# Mutating a minibinder against a Thalassolituus glutaredoxin family protein

Target sequence: MQRILILLIAAGAAYYVLNPSSSGTTPSAASGRVYIEPGAYRNVQVELYATDWCPYCKQARAFMDKEGISYIEYNVEQDVAALQRQKALLGEKYNPSKANVPFFVANGHTKKGYSEARFIKFLQIAAAAPK

Starting minibinder, 89 residues: DIDFDIEMLFPIRRALKRIEEDPSIVEDEKDEYIDAIKYLIKELLKKRRELKRKIKESDDEDDKGQYKNFRAYVSSIIDIARDVLKKLN

In silico complex, binder last:
Amino acid sequence: MQRILILLIAAGAAYYVLNPSSSGTTPSAASGRVYIEPGAYRNVQVELYATDWCPYCKQARAFMDKEGISYIEYNVEQDVAALQRQKALLGEKYNPSKANVPFFVANGHTKKGYSEARFIKFLQIAAAAPK
Amino acid sequence: DIDFDIEMLFPIRRALKRIEEDPSIVEDEKDEYIDAIKYLIKELLKKRRELKRKIKESDDEDDKGQYKNFRAYVSSIIDIARDVLKKLN
């Protein structure tokens, strides 16, 4: 292991470890009025900690785009500060043997992982009980 | 045997991408890099099999999704590593 890592690090990895990062892309969301506000969670603004290669991150983006949910995305593979924030927010729930993405923050609430039903519940809680 | 965690793979993927974009940066040690990358692919294939087992054994959808994402990451690195080998050979 050490020889492989040494060779690959010598190929120029060290300089890029400390690259600063800017905010991610925030898709514009068109909100519509509804007679009953069944989609109030659609007004919650989300911070997404993700990567480009992550299938469940792609599903989350697609859902938020479809529902008009506003989000800011941080790439934790390329953005060291975002990775450190994710680790701090997860604390003991951060598990290096798992992907730890997608990770969501909204109104002081956090969620690791994505399924549509659980994400809707997360957004409903975040909308109803902001911290 | 290498027990990869997710953060160990970040610099590995970055280094492989750099070599893929400009193979000349490793020209002086080309044979050593070829051998190291072949070994890396073999160990990553072992990790991918481990993750397939963990996916199958997981009852929790969030855990299963986490292992699926890790497996996708490992597969991405294997693909890049194979492309680098083609460019170095």

The target was a glutaredoxin family protein from Thalassolituus. At the start, binder helices 1 and 2 lay against its hydrophobic N-terminal helix, including I4, L7, L8 and A11, and helix 1 also reached target E77, K87 and P96. Binder helix 3 ran across target W53 to Y56 and the loop from S97 to V101, with acidic side chains facing target K98 and R118.

Every structure and binding outcome here was predicted from a modelled interface, not measured.

## 1. Y73R

Against the starting design, the Y73R variant lost on predicted affinity. In helix 3, Y73 had rested on target W53 and E77 and hydrogen-bonded to the glutamate. Arginine could in principle pair with E77, but the complex could no longer be modelled reliably. Perhaps a charge was a poor neighbour for the tryptophan ring. The starting design remained the running best.

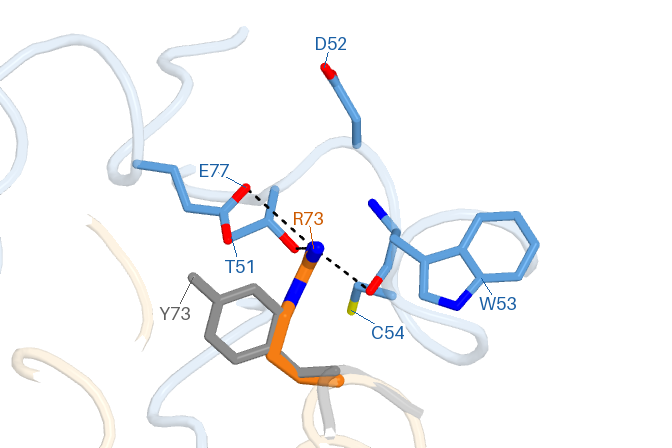
Y73R near target W53 and E77, with the old side chain gray, the new one orange and target residues blue. Throughout, dashed lines are the polar contacts of just the one model drawn; the discussion ignores those that don't recur across predictions.

## 2. R14M

For the R14M variant, predicted binding was essentially unchanged. In helix 1, R14 had touched target Y16 and hydrogen-bonded to the backbone of E77, whereas methionine lay against target Y15. Trading a polar bond for a new nonpolar contact apparently came out even, and the mutation was not kept.

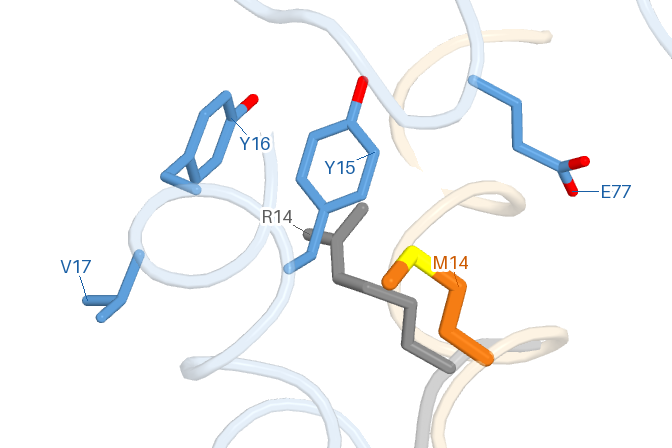
R14M with target Y15, Y16 and E77.

## 3. R18M, I19E and Y73L

I'd call R18M with I19E and Y73L a heavy loser for predicted binding. In helix 1, R18 had only grazed target A11 and Y16, while I19 packed on A11; Y73 had contacted target W53 and E77. No trustworthy pose emerged. Putting a carboxylate against a hydrophobic helix could be costly, but the three mutations could not be separated, and the set was dropped.

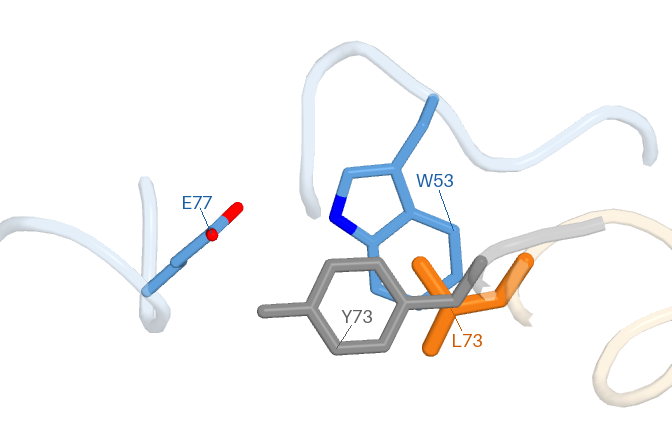
Y73L with target W53 and E77, the variant superimposed on the earlier design's pose.

## 4. I25F

Against the running best, the I25F variant tied on predicted affinity. This binder loop residue went from brushing target A11 to packing against it. Meanwhile binder Y33 lost both its contact with A11 and its hydrogen bond to the target L7 backbone, so the larger ring may only have redistributed contacts. Isoleucine stayed.

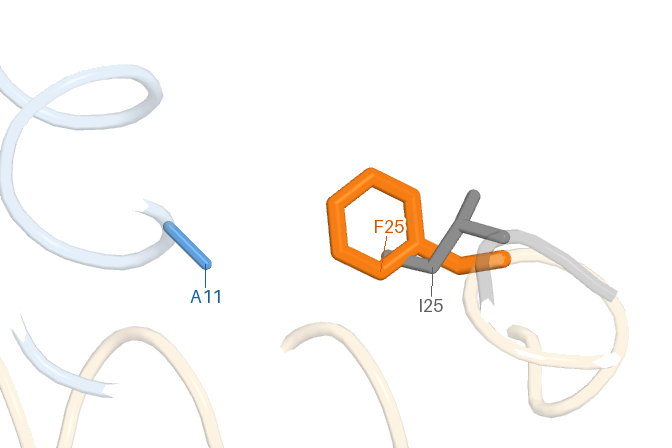
I25F beside target A11.

## 5. N69G

For the N69G variant, the interface was predicted to bind better. In helix 3, N69 had packed on target C54 and Y56 and hydrogen-bonded to the backbones of Y56 and V101. Glycine gave all that up and merely skimmed target A99, but binder Q66 gained a backbone hydrogen bond with A99, and binder R13 reached target W53.

My inference is that asparagine had crowded this spot, and removing it let neighbours settle, enough to outweigh glycine's usual cost in a helix. This became the running best.

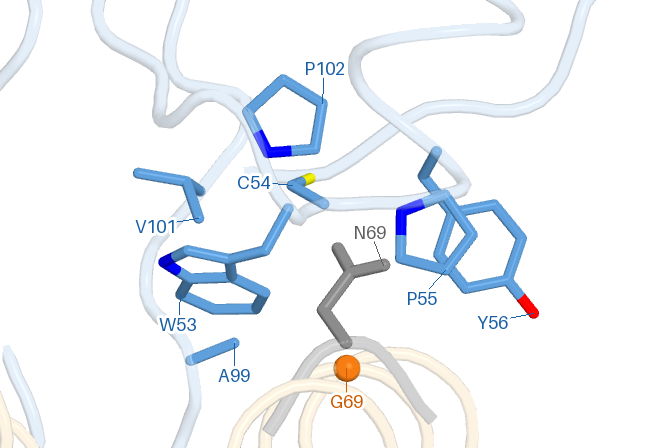
N69G among target C54, Y56, A99 and V101.

## 6. D62V and F70W

I'd call D62V with F70W a loser by a wide margin for predicted binding. In helix 3, D62 had formed a salt bridge with target R118, and F70 had lain against target S97 and K98. The variant could not be placed with confidence. Valine cannot pair with arginine, and tryptophan may have been too large for the loop surface; either could have been responsible. Neither was retained.

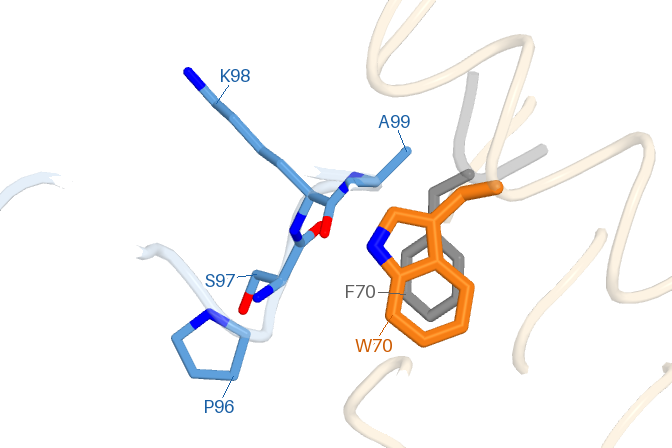
F70W beside target S97, K98 and A99.

## 7. A15N and K68E

Against the running best, the A15N and K68E variant won on predicted affinity. In helix 1, A15 had packed on target L8, while asparagine made only glancing contact with target I9 to A11. In helix 3, a lysine that scarcely reached target Y56 became a glutamate hydrogen-bonded to it. A carboxylate is a good acceptor for a tyrosine hydroxyl, which makes that a plausible source of the gain, though neither mutation was tested alone. Both were carried forward.

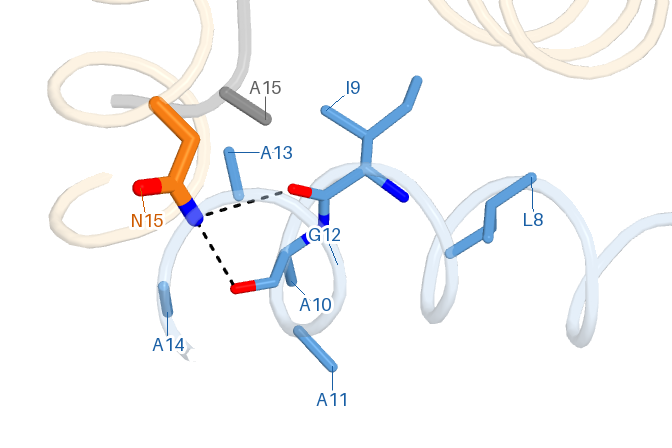
A15N along the target helix from L8 to A14.

## 8. Y73L

For the Y73L variant, the interface was predicted to bind far better. Leucine kept the tyrosine's packing on target W53 but gave up its contact and hydrogen bond with E77. Binder F10 now also packed on W53, and binder R13 on E77. A compact hydrophobe probably left room for helix 1 to close around the tryptophan.

The loss in variant 3 therefore likely came from the accompanying mutations or the earlier background. Y73L joined the running best.

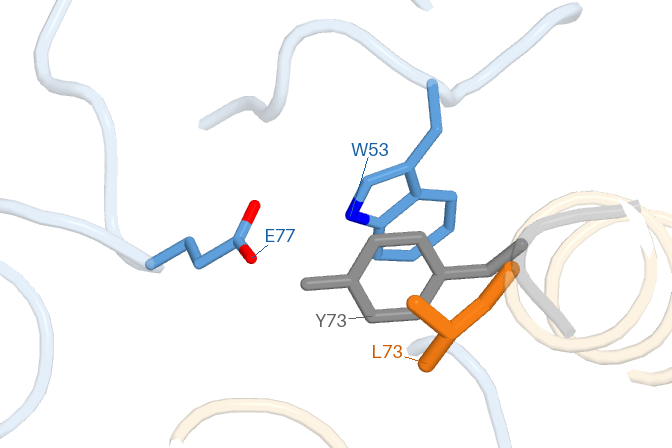
Y73L with target W53 and E77.

## 9. R14M, E61F and G65Q

I'd call R14M with E61F and G65Q a winner for predicted binding. M14 exchanged the arginine's backbone hydrogen bond to target E77 for packing on Y15, E77 and Q78. In helix 3, two marginal positions became engaged: F61 lay against target S115 and R118, and Q65 packed on target Y56, G113 and Y114 while hydrogen-bonding to the Y114 backbone.

An aromatic ring suits an arginine's flat face, and a glutamine amide suits exposed backbone. R14M alone had been neutral earlier, which points toward helix 3, but the pose also shifted, so the credit remained unresolved. All three were kept.

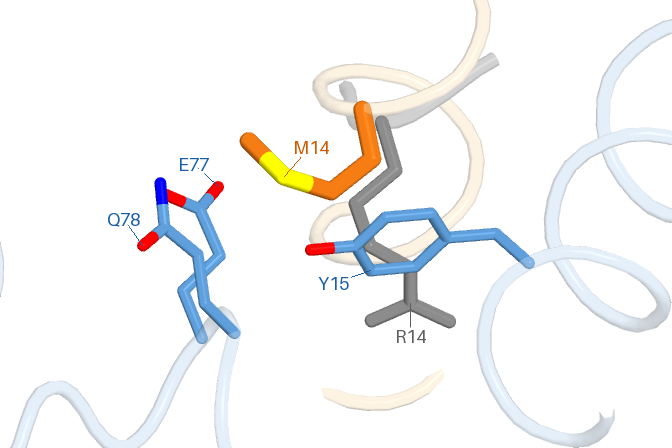
R14M with target Y15, E77 and Q78.

## 10. R18L

Against the running best, the R18L variant tied on predicted affinity. Both arginine and leucine packed on target Y15 from helix 1, although binder M14 lost its contact with that ring. The position seemed to need no charge, and leucine offered no reason to replace R18.

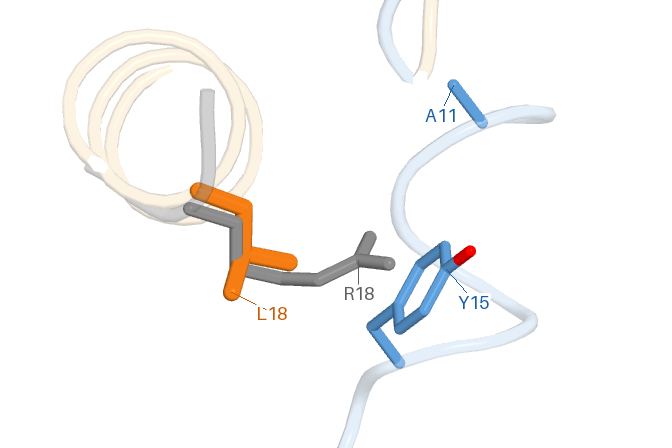
R18L near target A11 and Y15.

## 11. F4L, E32L and Q66K

For the F4L, E32L and Q66K variant, predicted binding was much worse. F4, in the binder's opening loop, and E32, in helix 2, had been at the fringe of target L5 and L7, respectively. Q66 in helix 3 had packed on target K98 and K112 and hydrogen-bonded to the A99 and N100 backbones. The binder no longer docked convincingly. I suspect repulsion from placing lysine between two target lysines, though this was not isolated. All three were discarded.

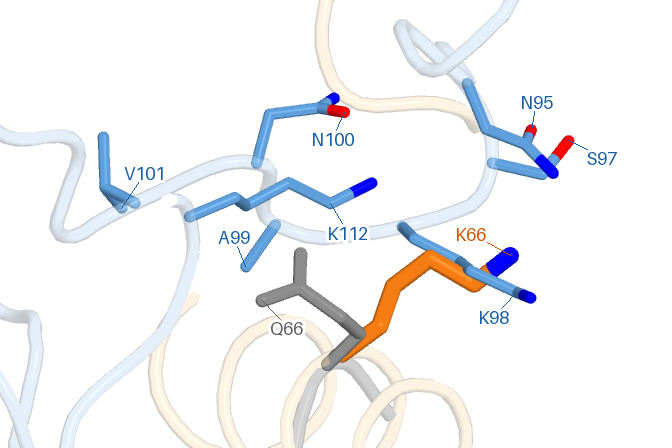
Q66K near target K98, A99, N100 and K112, the variant overlaid on the earlier design's pose.

## 12. I12V

I'd call I12V neutral for predicted binding. In helix 1, I12 had packed on target L8 and I9, whereas the shorter valine only grazed I9. Binder I6 and E7 picked up contacts elsewhere, which may have compensated. The running best kept isoleucine.

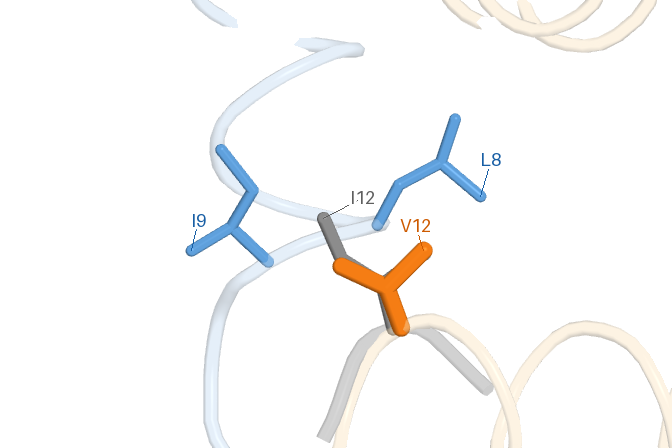
I12V beside target L8 and I9.

## 13. Q66N

Against the running best, the Q66N variant lost on predicted affinity. Asparagine still touched target K98 and hydrogen-bonded to the N100 backbone, but the packing on K112 and the backbone-to-backbone bond with A99 disappeared. With the same amide on a chain one methylene shorter, the likely problem was reach. Q66 stayed.

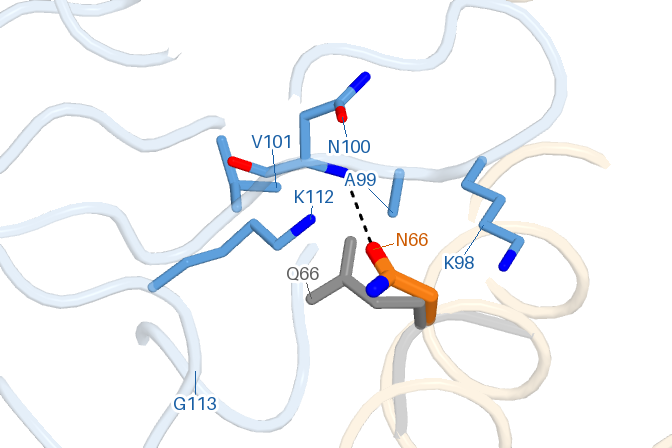
Q66N among target K98, A99, N100 and K112.

## 14. F10E and Y33L

For the F10E and Y33L variant, the interface was predicted to bind worse. In helix 1, F10 had covered target W53, V76 and E77. Glutamate hydrogen-bonded to W53 but brought its negative charge close to E77. In helix 2, leucine failed to maintain the tyrosine's packing on target L7 and L8. Repulsion and lost hydrophobic contact could both have contributed, and the pair was rejected.

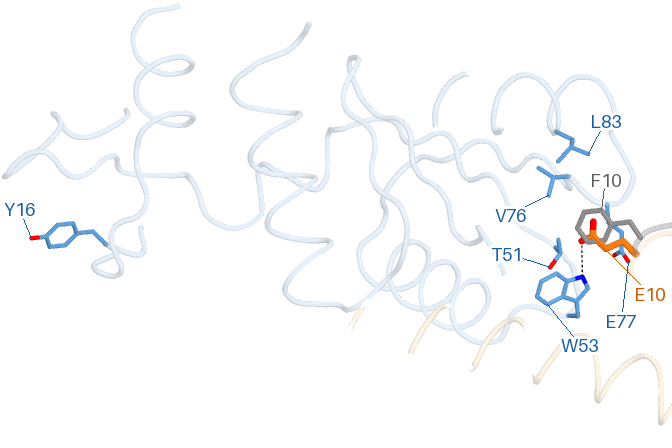
F10E near target W53, V76 and E77.

## 15. F10Y, N15F and A36I

I'd call F10Y with N15F and A36I neutral for predicted binding. Y10 preserved the phenylalanine's contacts and added target L83. F15 and I36 kept their contacts with target A11 and I4, respectively, and both reached L8. However, binder I12 lost target L8 and binder Y33 lost L7, so the added bulk may simply have displaced existing packing. None was adopted.

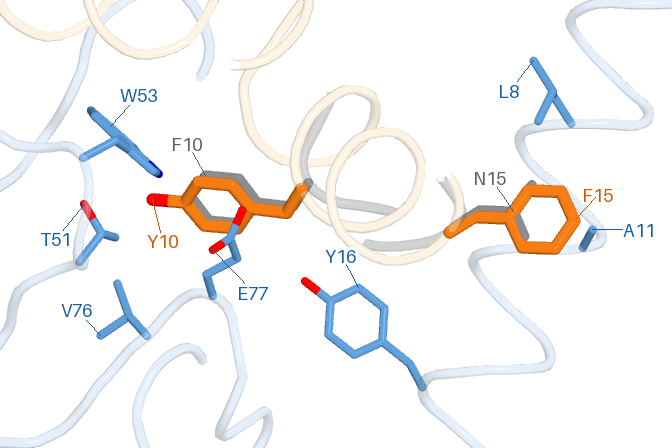
F10Y and N15F with target L8, A11, W53, V76 and E77.

## 16. I37A and Q66L

Against the running best, the I37A and Q66L variant lost heavily on predicted affinity. Alanine in helix 2 no longer held the isoleucine's contact with target L8. L66 retained the packing on target K98 and K112 and the backbone bond with A99, but had no amide to bond to N100. That fits a need for both length and polarity at binder position 66, although I37A may share the blame. Neither went forward.

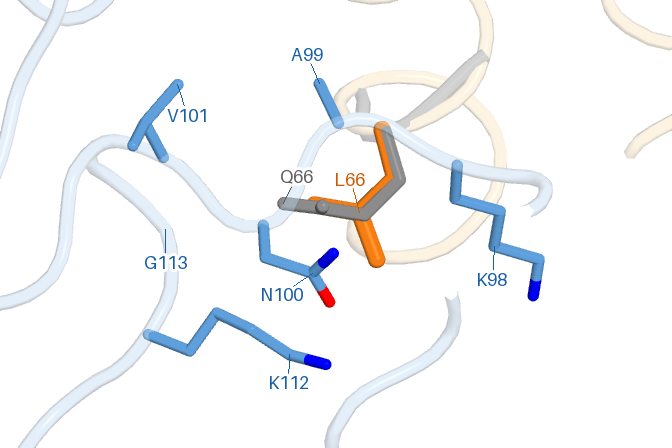
Q66L among target K98, A99, N100 and K112.

## 17. I2K

For the I2K variant, predicted binding was about the same. I2, in the binder's opening loop, had touched target L5, while lysine found no consistent partner. That terminal contact apparently contributed little, and the running best was unchanged.

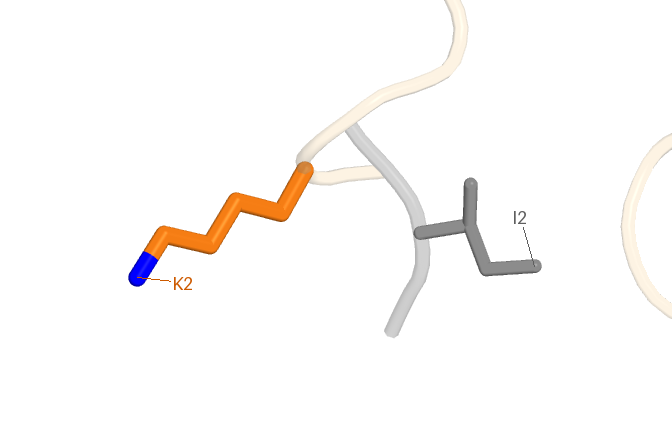
I2K with the old binder laid onto the new pose and no target residue close enough to draw.

## 18. D63Y and E68Y

I'd call D63Y with E68Y a major loser for predicted binding. In helix 3, Y63 lost the aspartate's salt bridge to target K98 and made no lasting contact in return. Y68 packed on target P55 and Y56 but lacked the glutamate's hydrogen bond to Y56. Binder F61 also came off target R118. Aromatic bulk apparently could not replace these polar interactions, though the individual costs were unknown. Both were dropped.

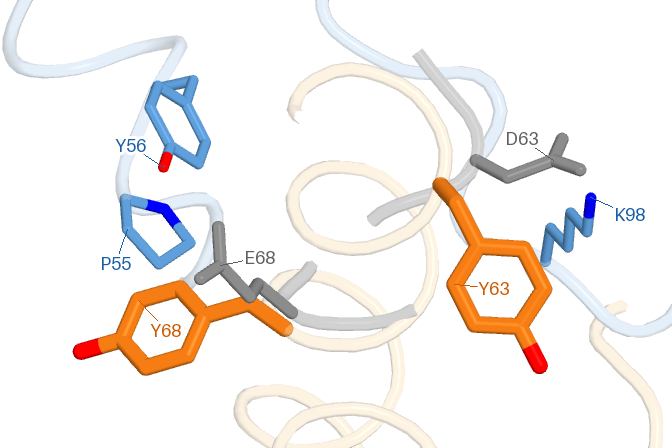
E68Y and D63Y with target P55, Y56 and K98.

## The resulting design

The overall best was variant 9, carrying R14M, A15N, E61F, G65Q, K68E, N69G and Y73L. It was predicted to bind far better than the start, with a confidently modelled interface.

Final sequence: DIDFDIEMLFPIRMNLKRIEEDPSIVEDEKDEYIDAIKYLIKELLKKRRELKRKIKESDDFDDKQQYEGFRALVSSIIDIARDVLKKLN

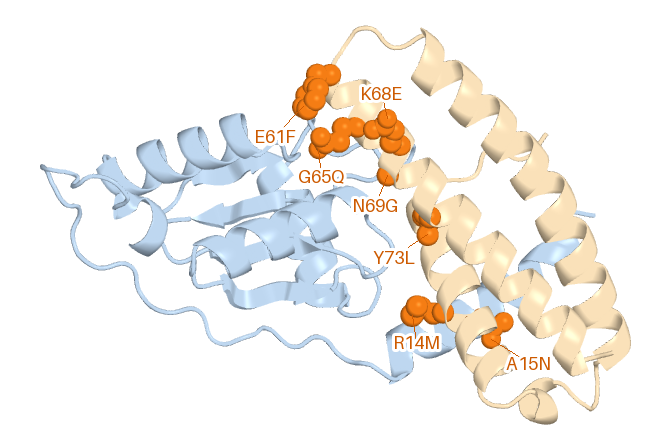
The final complex, with the target pale blue, the binder pale orange and side chains that differ from the start as orange spheres.

## What this target wants

The predictions favored a closely fitted helix 3. Single mutations gave the clearest evidence: glycine over asparagine at binder 69, leucine at 73 against target W53, and glutamine at 66, long enough to span target K98 and K112 while bonding to the loop backbone.

Grouped mutations lent weaker support to binder F61 against target R118, Q65 at the Y114 backbone, E68 bonded to Y56, and the acids D62 and D63 facing R118 and K98. They were also consistent with an aromatic at binder 10 beside target W53, and with Y33 and I37 covering target L7 and L8. Binder E7, R13 and K17 formed modelled salt bridges with target K87, E77 and D52 but were never varied.

The predictions argued against arginine at binder 73, shortening Q66 and, less certainly, stripping helix 3 of its acids or placing like charges near target E77 or K98. Substitutions at binder 2, 12, 18 and 25 made little predicted difference, and extra hydrophobic bulk along the target's N-terminal helix brought no evident gain.